# The interface between a minibinder and membrane steroid-binding protein 1

The starting design is a helical minibinder of 67 residues that rests its second and third helices against membrane steroid-binding protein 1 of Triticum urartu. All structures and binding outcomes described here are computational predictions, and none is an experimental measurement.

Target sequence, possibly a single domain of the protein: MGKLGELSEEELRQYDGSDRTKPLLMAIKGQIYDITRSRTYYGPGGPYAIFAGKDASRALAKMSFEPQDLTSDVSGLGPFELDALIDWEYKFVSRYNMVGTVKEDDSDERRRHKHIPMRPPRAVEAGHLCRSR

Starting binder sequence: SFEERRKRLIKQLEELIKKLKELIESGKASEKIEIALERSKIILDEIKKGSIEEAEPFIKMVYKMIQ

Predicted structure:
């Protein structure tokens, strides 16, 4: 369920764990997950803290801690990297509630005409893959 | 079993920590390697407390980073 609706990237960054009155959030393929239960890992100082408040799709696909990979842009990735992203996405769907989506950023001119929706969530019907789209 | 998987992860993480320390001692350390060592110690502590859910992806990510 998309209880939070759509968040811009700037709005999503507010949910990085620095404000303990807010849930801890992270996006994969534009879907926002509530990862508060795993604050030890994703909260400030945790091993995955750099992903909190971000769409980490590229970083998860590449298995990367590089800041430049904190983006939803998965263009140019090979089949092994895309498979890794699918594995991460499946794990997140099984463990966390989907609570919203990330707004598309029109300022990203390199991807304006290359928007390809993620594959329809066939597993939503079989496995509770709840993406707002 | 859970305990067998937990013990295996502890050993894997201790091996990773040893590798990271060797990279630091050899003078090939970057800030990324030092951060990875600190994060590895955090995860090792969590595994010893019984939390293993996020350890395997982390181990894979760090090995990829140091290759």
């Amino acid at each position: 369920m998309g209880k939070l609706g759509e968040l811009s990237e700037e709005e999503l960054r507010q949910y990085d764990g620095s404000d303990r009155t807010k849930p801890l959030l992270m996006a994969i393929k534009g879907q926002i997950y509530d990862i508060t239960r795993s604050r030890t890992y994703y909260g400030p100082g945790g091993p995955y803290a750099i992903f909190a408040g971000k769409d980490a799709s590229r970083a998860l696909a590449k298995m990367s801690f590089e800041p430049q990979d904190l983006t939803s842009d998965v263009s140019g990735l090979g089949p092994f990297e895309l498979d890794a992203l699918i594995d991460w996405e499946y794990k997140f769907v099984s463990r966390y509630n989907m609570v919203g989506t990330v707004k598309e950023d029109d300022s990203d001119e390199r991807r304006r005409h290359k928007h390809i929706p993620m594959r329809p969530p066939r597993a939503v019907e079989a496995g509770h893959l709840c993406r707002s789209r | 079993s859970f305990e067998e998987r937990r013990k295996r992860l502890i050993k894997q993480l201790e091996e990773l920590i040893k590798k990271l320390k060797e990279l630091i001692e050899s003078g090939k350390a970057s800030e990324k390697i030092e951060i990875a060592l600190e994060r590895s110690k955090i995860i090792l502590d969590e595994i010893k407390k019984g939390s293993i859910e996020e350890a395997e992806p982390f181990i894979k990510m760090v090995y990829k980073m140091i290759q």

Helix 3 of the binder covers a largely hydrophobic surface. Its Pro57 lies against target Trp88, its Phe58 against target Pro47, Tyr48 and Phe65, and its Met61 against target Phe51, Met63, Ser64 and Phe65. Near the start of this helix, Glu53 and Glu54 pair with basic target side chains. Helix 2 runs past target Thr40, Tyr41 and Pro47, and its Lys32 forms a salt bridge with target Glu66. From the connecting loop, binder Ser51 hydrogen-bonds to target Tyr41.

Each step applies one or more edits to the baseline, meaning the best binder design so far.

## Helix 3 and the preceding loop

Under I52G+E53L+K64M+M65V, the predicted affinity falls steeply, and the edits are dropped. In the baseline, binder Glu53 forms salt bridges with target Arg37 and Arg95, which leucine cannot do. Binder Lys64 and Met65 only graze the target, and Ile52 has no consistent partner. Glycine at position 52 may also destabilize the helix, but the variant cannot be placed reliably on the target, and no single edit can be blamed.

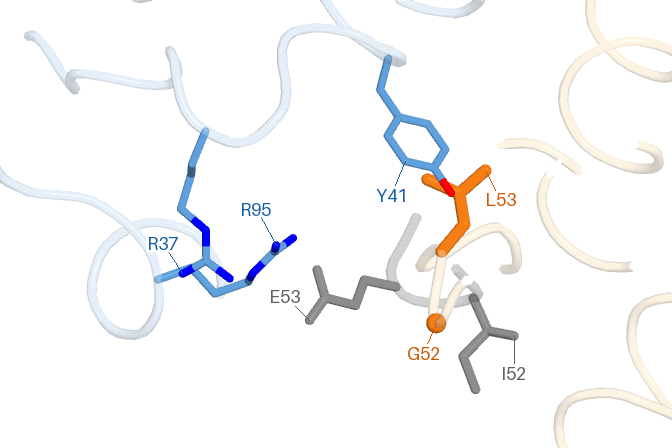
E53L and I52G, overlaid on the baseline pose near target Arg37, Tyr41 and Arg95, with old side chains in gray, new ones in orange and target residues in blue. Throughout, dashed lines are the polar contacts of just the one model drawn; the description keeps to bonds found in a majority of the models.

Variant K64E is predicted to be affinity-lowering and is not kept. The binder's lysine brushes target Lys62 and Met63, whereas the glutamate settles against Met63. This closer contact does not explain the loss, although the reversal of charge may contribute.

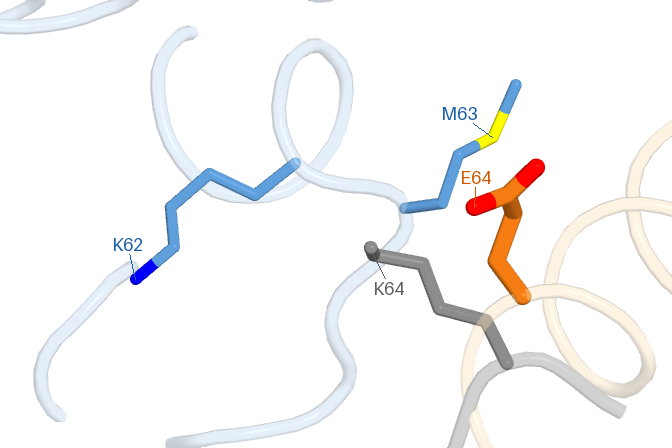
K64E beside target Lys62 and Met63.

Compared with the baseline, F58L ranks far lower for predicted binding. Binder Phe58 lies among target Pro47, Tyr48 and Phe65, with a backbone hydrogen bond to Tyr48, and with leucine no dependable binding arrangement emerges. Leucine is hydrophobic but smaller and not flat, so this cluster of rings probably needs an aromatic partner. The phenylalanine stays.

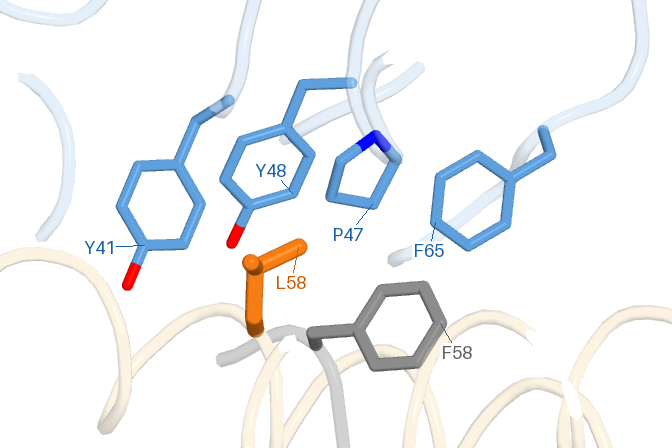
F58L among target Tyr41, Pro47, Tyr48 and Phe65.

Variant E53K, modelled against the target, shows essentially no change in affinity and is not adopted. The salt bridges to target Arg37 and Arg95 disappear, and the lysine lies against Arg95 despite their like charges. Binder Glu54 also stops resting on target Tyr42. Such tolerance suggests that the ion pairs at position 53 add little, as is common where water competes for charged groups.

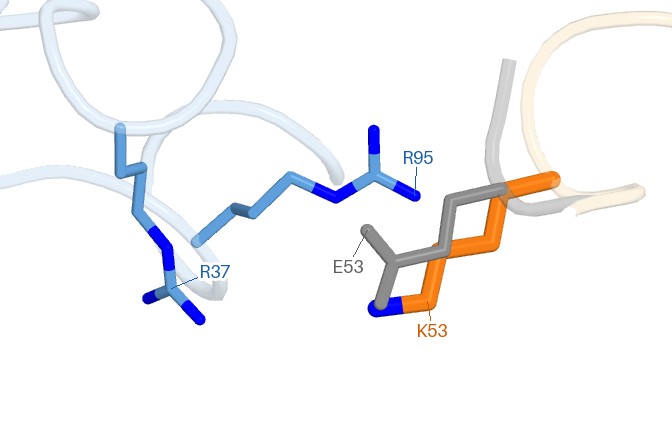
E53K with target Arg37 and Arg95.

Under F58K, the computed affinity drops sharply, leaving the baseline unchanged. The ring that meets target Pro47, Tyr48 and Phe65 gives way to a flexible, charged chain, and the binder's placement becomes uncertain. Burying a charge is costly, but since leucine also fares badly, loss of the ring is the likelier shared cause.

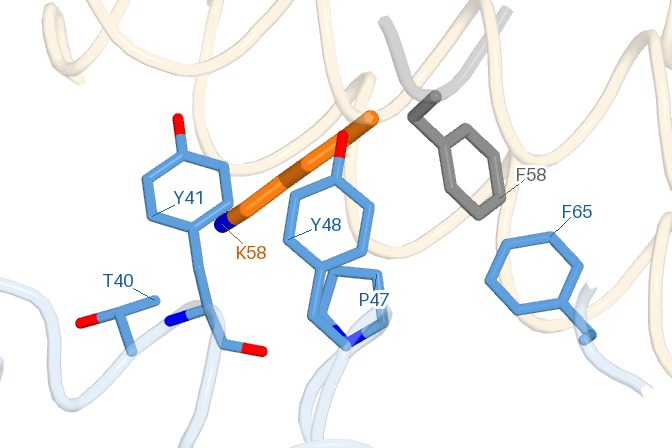
F58K, overlaid on the baseline pose, with target Thr40, Tyr41, Pro47, Tyr48 and Phe65.

Variant S51D is predicted to be affinity-enhancing and becomes the baseline. In the binder's loop, aspartate keeps a hydrogen bond to target Tyr41 and now lies against that residue, although the serine's backbone hydrogen bond is gone. Binder Ile42 also gains contact with target Pro47. A carboxylate is a strong hydrogen-bond acceptor and may seat the loop and neighbouring helix more snugly.

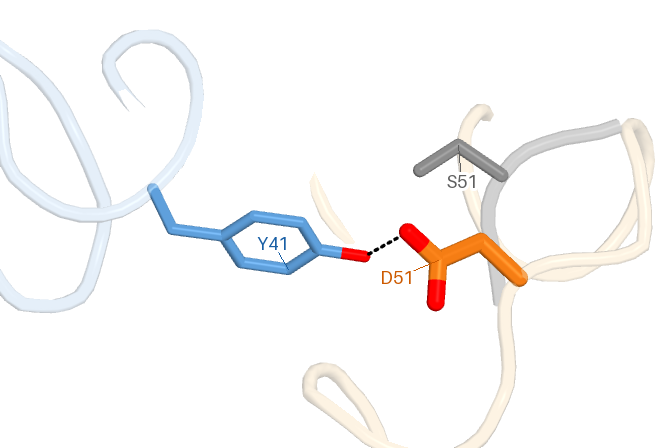
S51D next to target Tyr41.

Against this baseline, Y63R ranks lower for modelled binding and is set aside. Neither residue at binder position 63 touches the target consistently. However, binder Lys32 loses its salt bridge to target Glu66, and binder Glu54 loses its hydrogen bond and packing with target Tyr42. The effect appears indirect, perhaps through a shift in the binder's helices.

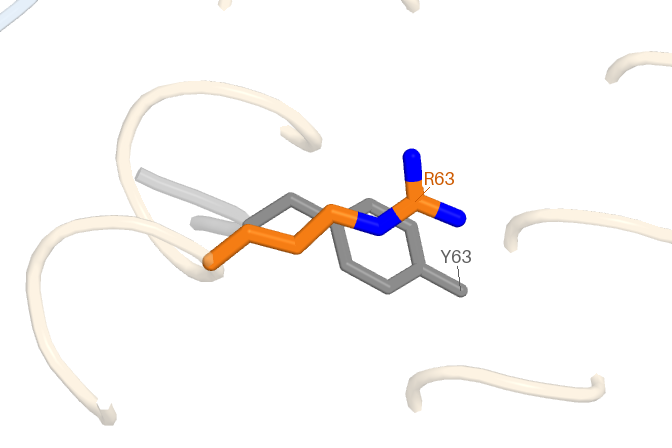
Y63R, with no target residue near enough to be drawn.

## Helix 2 and the target loop around Pro47

Variant E38S+R39G+I42V+I43M shows a gain in predicted affinity, and all four edits are carried forward. Binder Ser38 hydrogen-bonds to the backbone of target Gly45, where glutamate had no stable contact. Binder Gly39 gives up the arginine's hydrogen bond to target Gly46 and only skims the loop. Binder Val42 still meets target Pro47, and binder Met43 meets target Tyr41 and Pro47, as the isoleucines did.

Elsewhere, binder Met61 reaches target Trp88 and binder Val62 reaches target Phe65, while binder Glu54 loses its links to target Tyr42 and Tyr96. Smaller side chains facing the loop may let the binder settle closer, though the contributions cannot be separated.

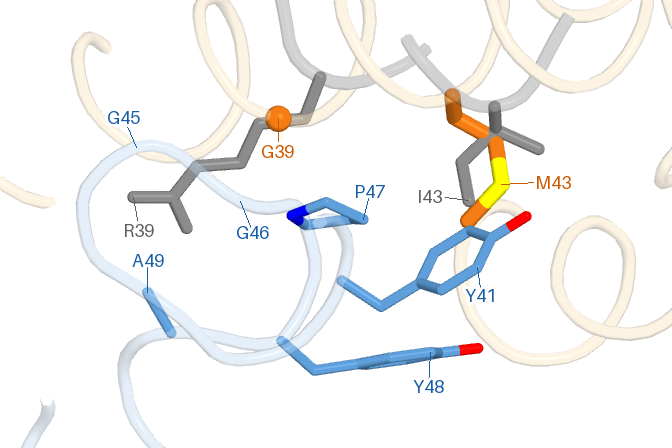
R39G and I43M with target Tyr41, Gly45, Gly46, Pro47, Tyr48 and Ala49.

## The surface around target Met63 and Trp88

Under S26N+K60I+M65Q, the expected affinity moves upward, and this variant becomes the baseline. Binder Ile60 rests on target Met63, which the lysine by now only brushes. Binder Gln65 keeps the methionine's contact with target Phe65, and position 26 in helix 1 has no steady partner before or after. Binder Met43 additionally reaches target Tyr48. Matching a nonpolar isoleucine to the target's methionine is a plausible benefit, but it is not tested alone.

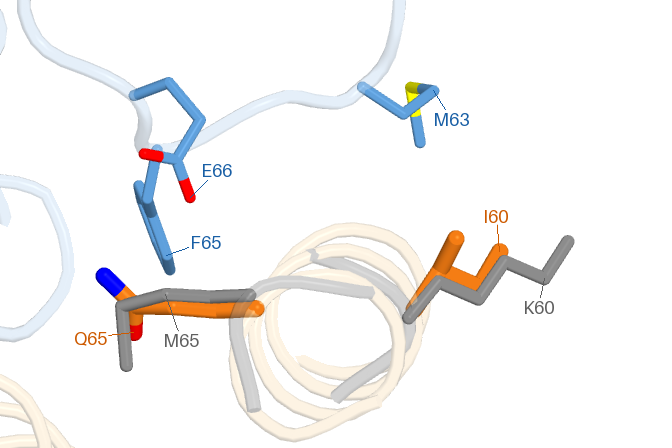
M65Q and K60I with target Met63, Phe65 and Glu66.

Variant P57F is predicted to be strongly affinity-lowering and is discarded. Phenylalanine touches target Met63 and Trp88 just as proline does, but binder Met61 loses target Phe51 and binder Val62 loses target Phe65. The larger side chain may prop helix 3 away from the surface.

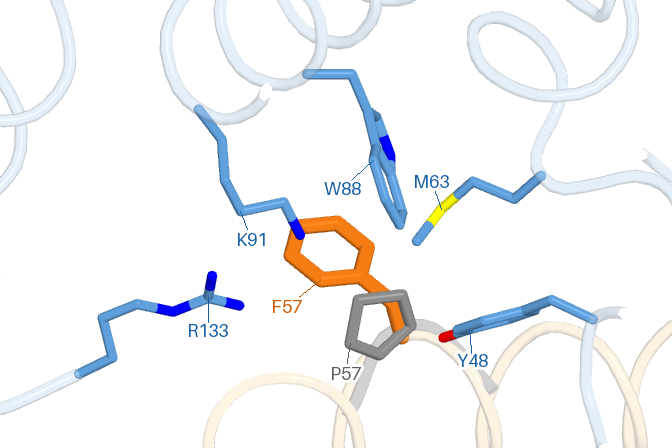
P57F with target Tyr48, Met63, Trp88, Lys91 and Arg133.

Set beside the baseline, K64R ranks about equally for computed binding, so lysine is retained. Arginine preserves the hydrogen bond to the backbone of target Lys62 but gives up packing with target Met63. Together with K64E, this suggests that a positive hydrogen-bond donor matters more here than that packing.

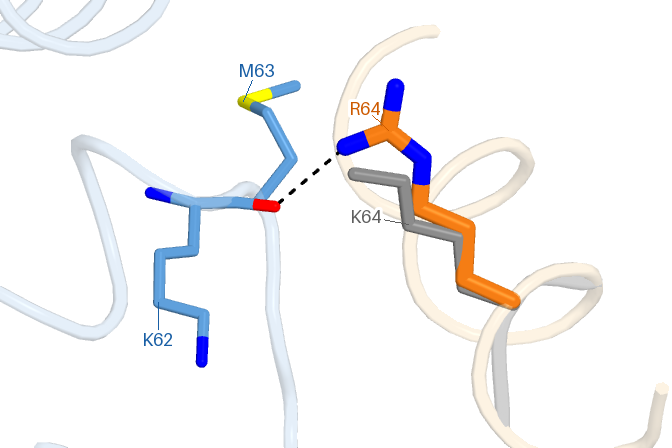
K64R near target Lys62 and Met63.

## Contacts across both helices

Variant M43I+E46V+E54W+K64L, modelled against the target, shows a large loss in affinity and is not kept. Binder Trp54 spreads over target Tyr41, Tyr48, Trp88, Lys91, Phe92, Arg95 and Tyr96, but forfeits the glutamate's salt bridges to Lys91 and Arg95. Binder Ile43 loses target Tyr48, binder Val46 loses target Thr40, and binder Leu64 lacks the hydrogen bond to target Lys62.

Binder Val62 also leaves target Phe65, while binder Glu53 picks up target Lys91 and Arg95. The new contacts apparently cannot replace those lost, although the edit most responsible is unknown.

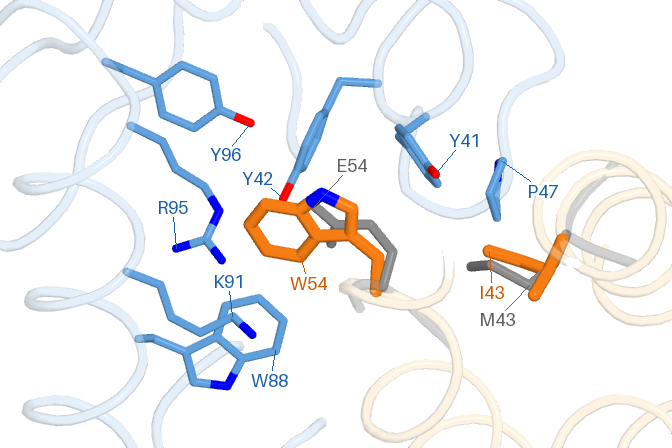
E54W and M43I with target Tyr41, Tyr42, Pro47, Trp88, Lys91, Arg95 and Tyr96.

Under K32P+G39R+D51S, the predicted affinity moves downward, and the baseline stands. The restored binder Arg39 lies along the target loop and hydrogen-bonds to the backbone of its Gly45 and Gly46. However, binder Pro32 loses the salt bridge to target Glu66, binder Ser51 keeps only a hydrogen bond to target Tyr41, and binder Met43 leaves target Tyr48. Undoing the favorable S51D and placing proline in a helix may both contribute.

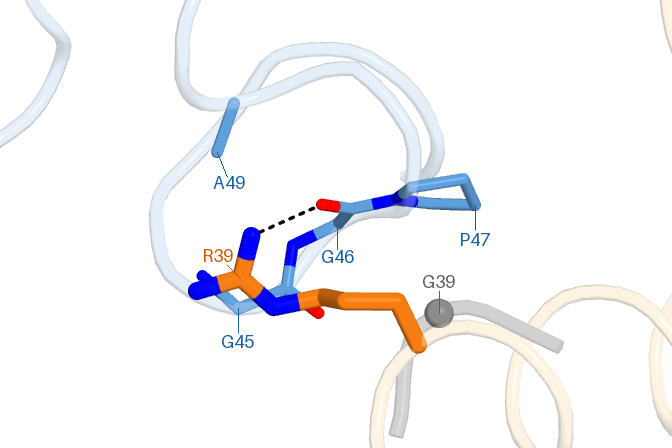
G39R with target Gly45, Gly46, Pro47 and Ala49.

Variant A29G+K32M+D51S+E54K is computed to be severely affinity-lowering and is rejected. No trustworthy pose results, so any explanation rests on the baseline. There, binder Ala29 has no regular contact, binder Lys32 pairs with target Glu66, and binder Asp51 holds target Tyr41. Binder Glu54 pairs with target Lys91 and Arg95, which would probably repel a lysine, though that effect is not isolated.

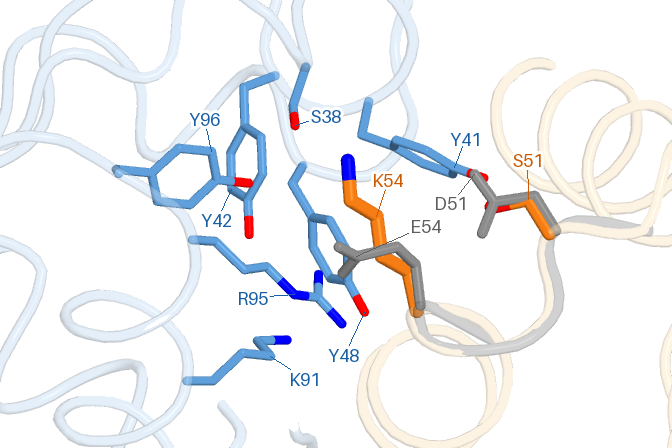
E54K and D51S, overlaid on the baseline pose, with target Ser38, Tyr41, Tyr42, Tyr48, Lys91, Arg95 and Tyr96.

Relative to the baseline, P57I ranks lower for predicted binding, and proline stays. Isoleucine still meets target Met63 and Trp88. Binder Glu53 gains a salt bridge to target Arg95, and binder Glu54 a hydrogen bond to target Tyr48. Yet that tyrosine loses its contact with binder Met43 and its backbone hydrogen bond with binder Phe58, and binder Asp51 no longer leans on target Tyr41. As with phenylalanine, a bulkier residue seems to disturb the fit elsewhere.

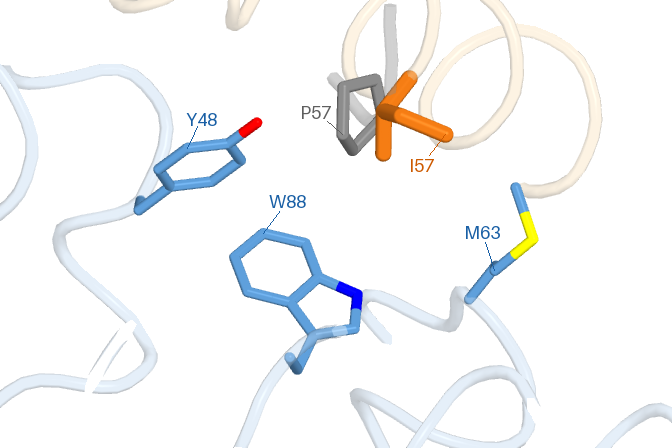
P57I with target Tyr48, Met63 and Trp88.

Variant K32R+M43I+I60V+M61L shows a large loss in modelled affinity and is dropped. Binder Leu61 keeps target Met63, Phe65 and Trp88 but misses Tyr48 and Phe51. Binder Val60 scarcely reaches target Met63, binder Ile43 loses target Tyr48, and binder Arg32 trades the salt bridge with target Glu66 for contact with target Phe65.

Binder Asp51 and Val62 also lose packing, and binder Glu54 exchanges its backbone hydrogen bond to target Tyr48 for another hydrogen bond to that residue. Shorter, branched side chains may fill this surface poorly, but these edits are judged only as a group.

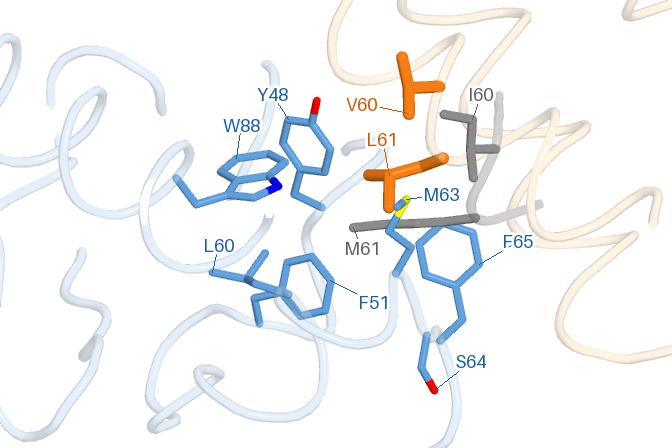
M61L and I60V with target Tyr48, Phe51, Leu60, Met63, Ser64, Phe65 and Trp88.

## The interface as a whole

The best design carries S26N+E38S+R39G+I42V+I43M+S51D+K60I+M65Q. Its predicted binding is far better than that of the start, and its interface is modelled with confidence.

Final binder sequence: SFEERRKRLIKQLEELIKKLKELIENGKASEKIEIALSGSKVMLDEIKKGDIEEAEPFIIMVYKQIQ

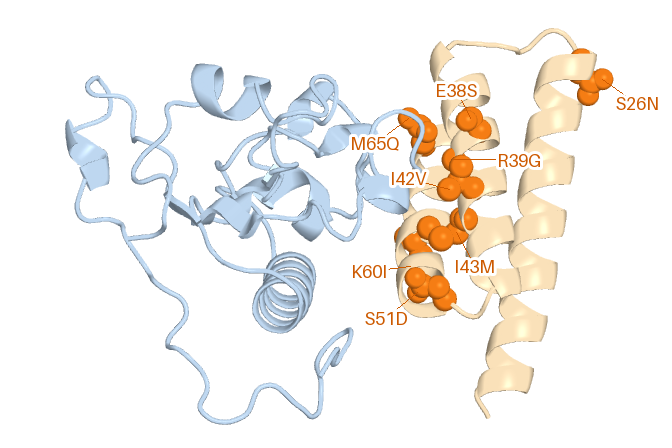
The whole final complex, with the target in pale blue, the binder in pale orange and side chains that differ from the start as orange spheres.

The predictions favor a hydrophobic face on helix 3, with an aromatic ring at binder position 58 against target Pro47, Tyr48 and Phe65, and a compact proline at 57 against target Met63 and Trp88. Single edits also support aspartate at binder position 51, beside target Tyr41, and lysine or arginine at 64, whereas position 53 tolerates either charge.

Combined edits give less direct support to methionines at binder positions 43 and 61, isoleucine at 60, and small residues at 38, 39 and 42. They also point to binder Glu54 opposite target Lys91 and Arg95, and binder Lys32 opposite target Glu66. The predictions disfavor removing the ring at binder position 58, adding bulk at 57, and placing glutamate at 64 or arginine at 63. They likewise caution against gaining local contacts at the expense of the fit across both helices.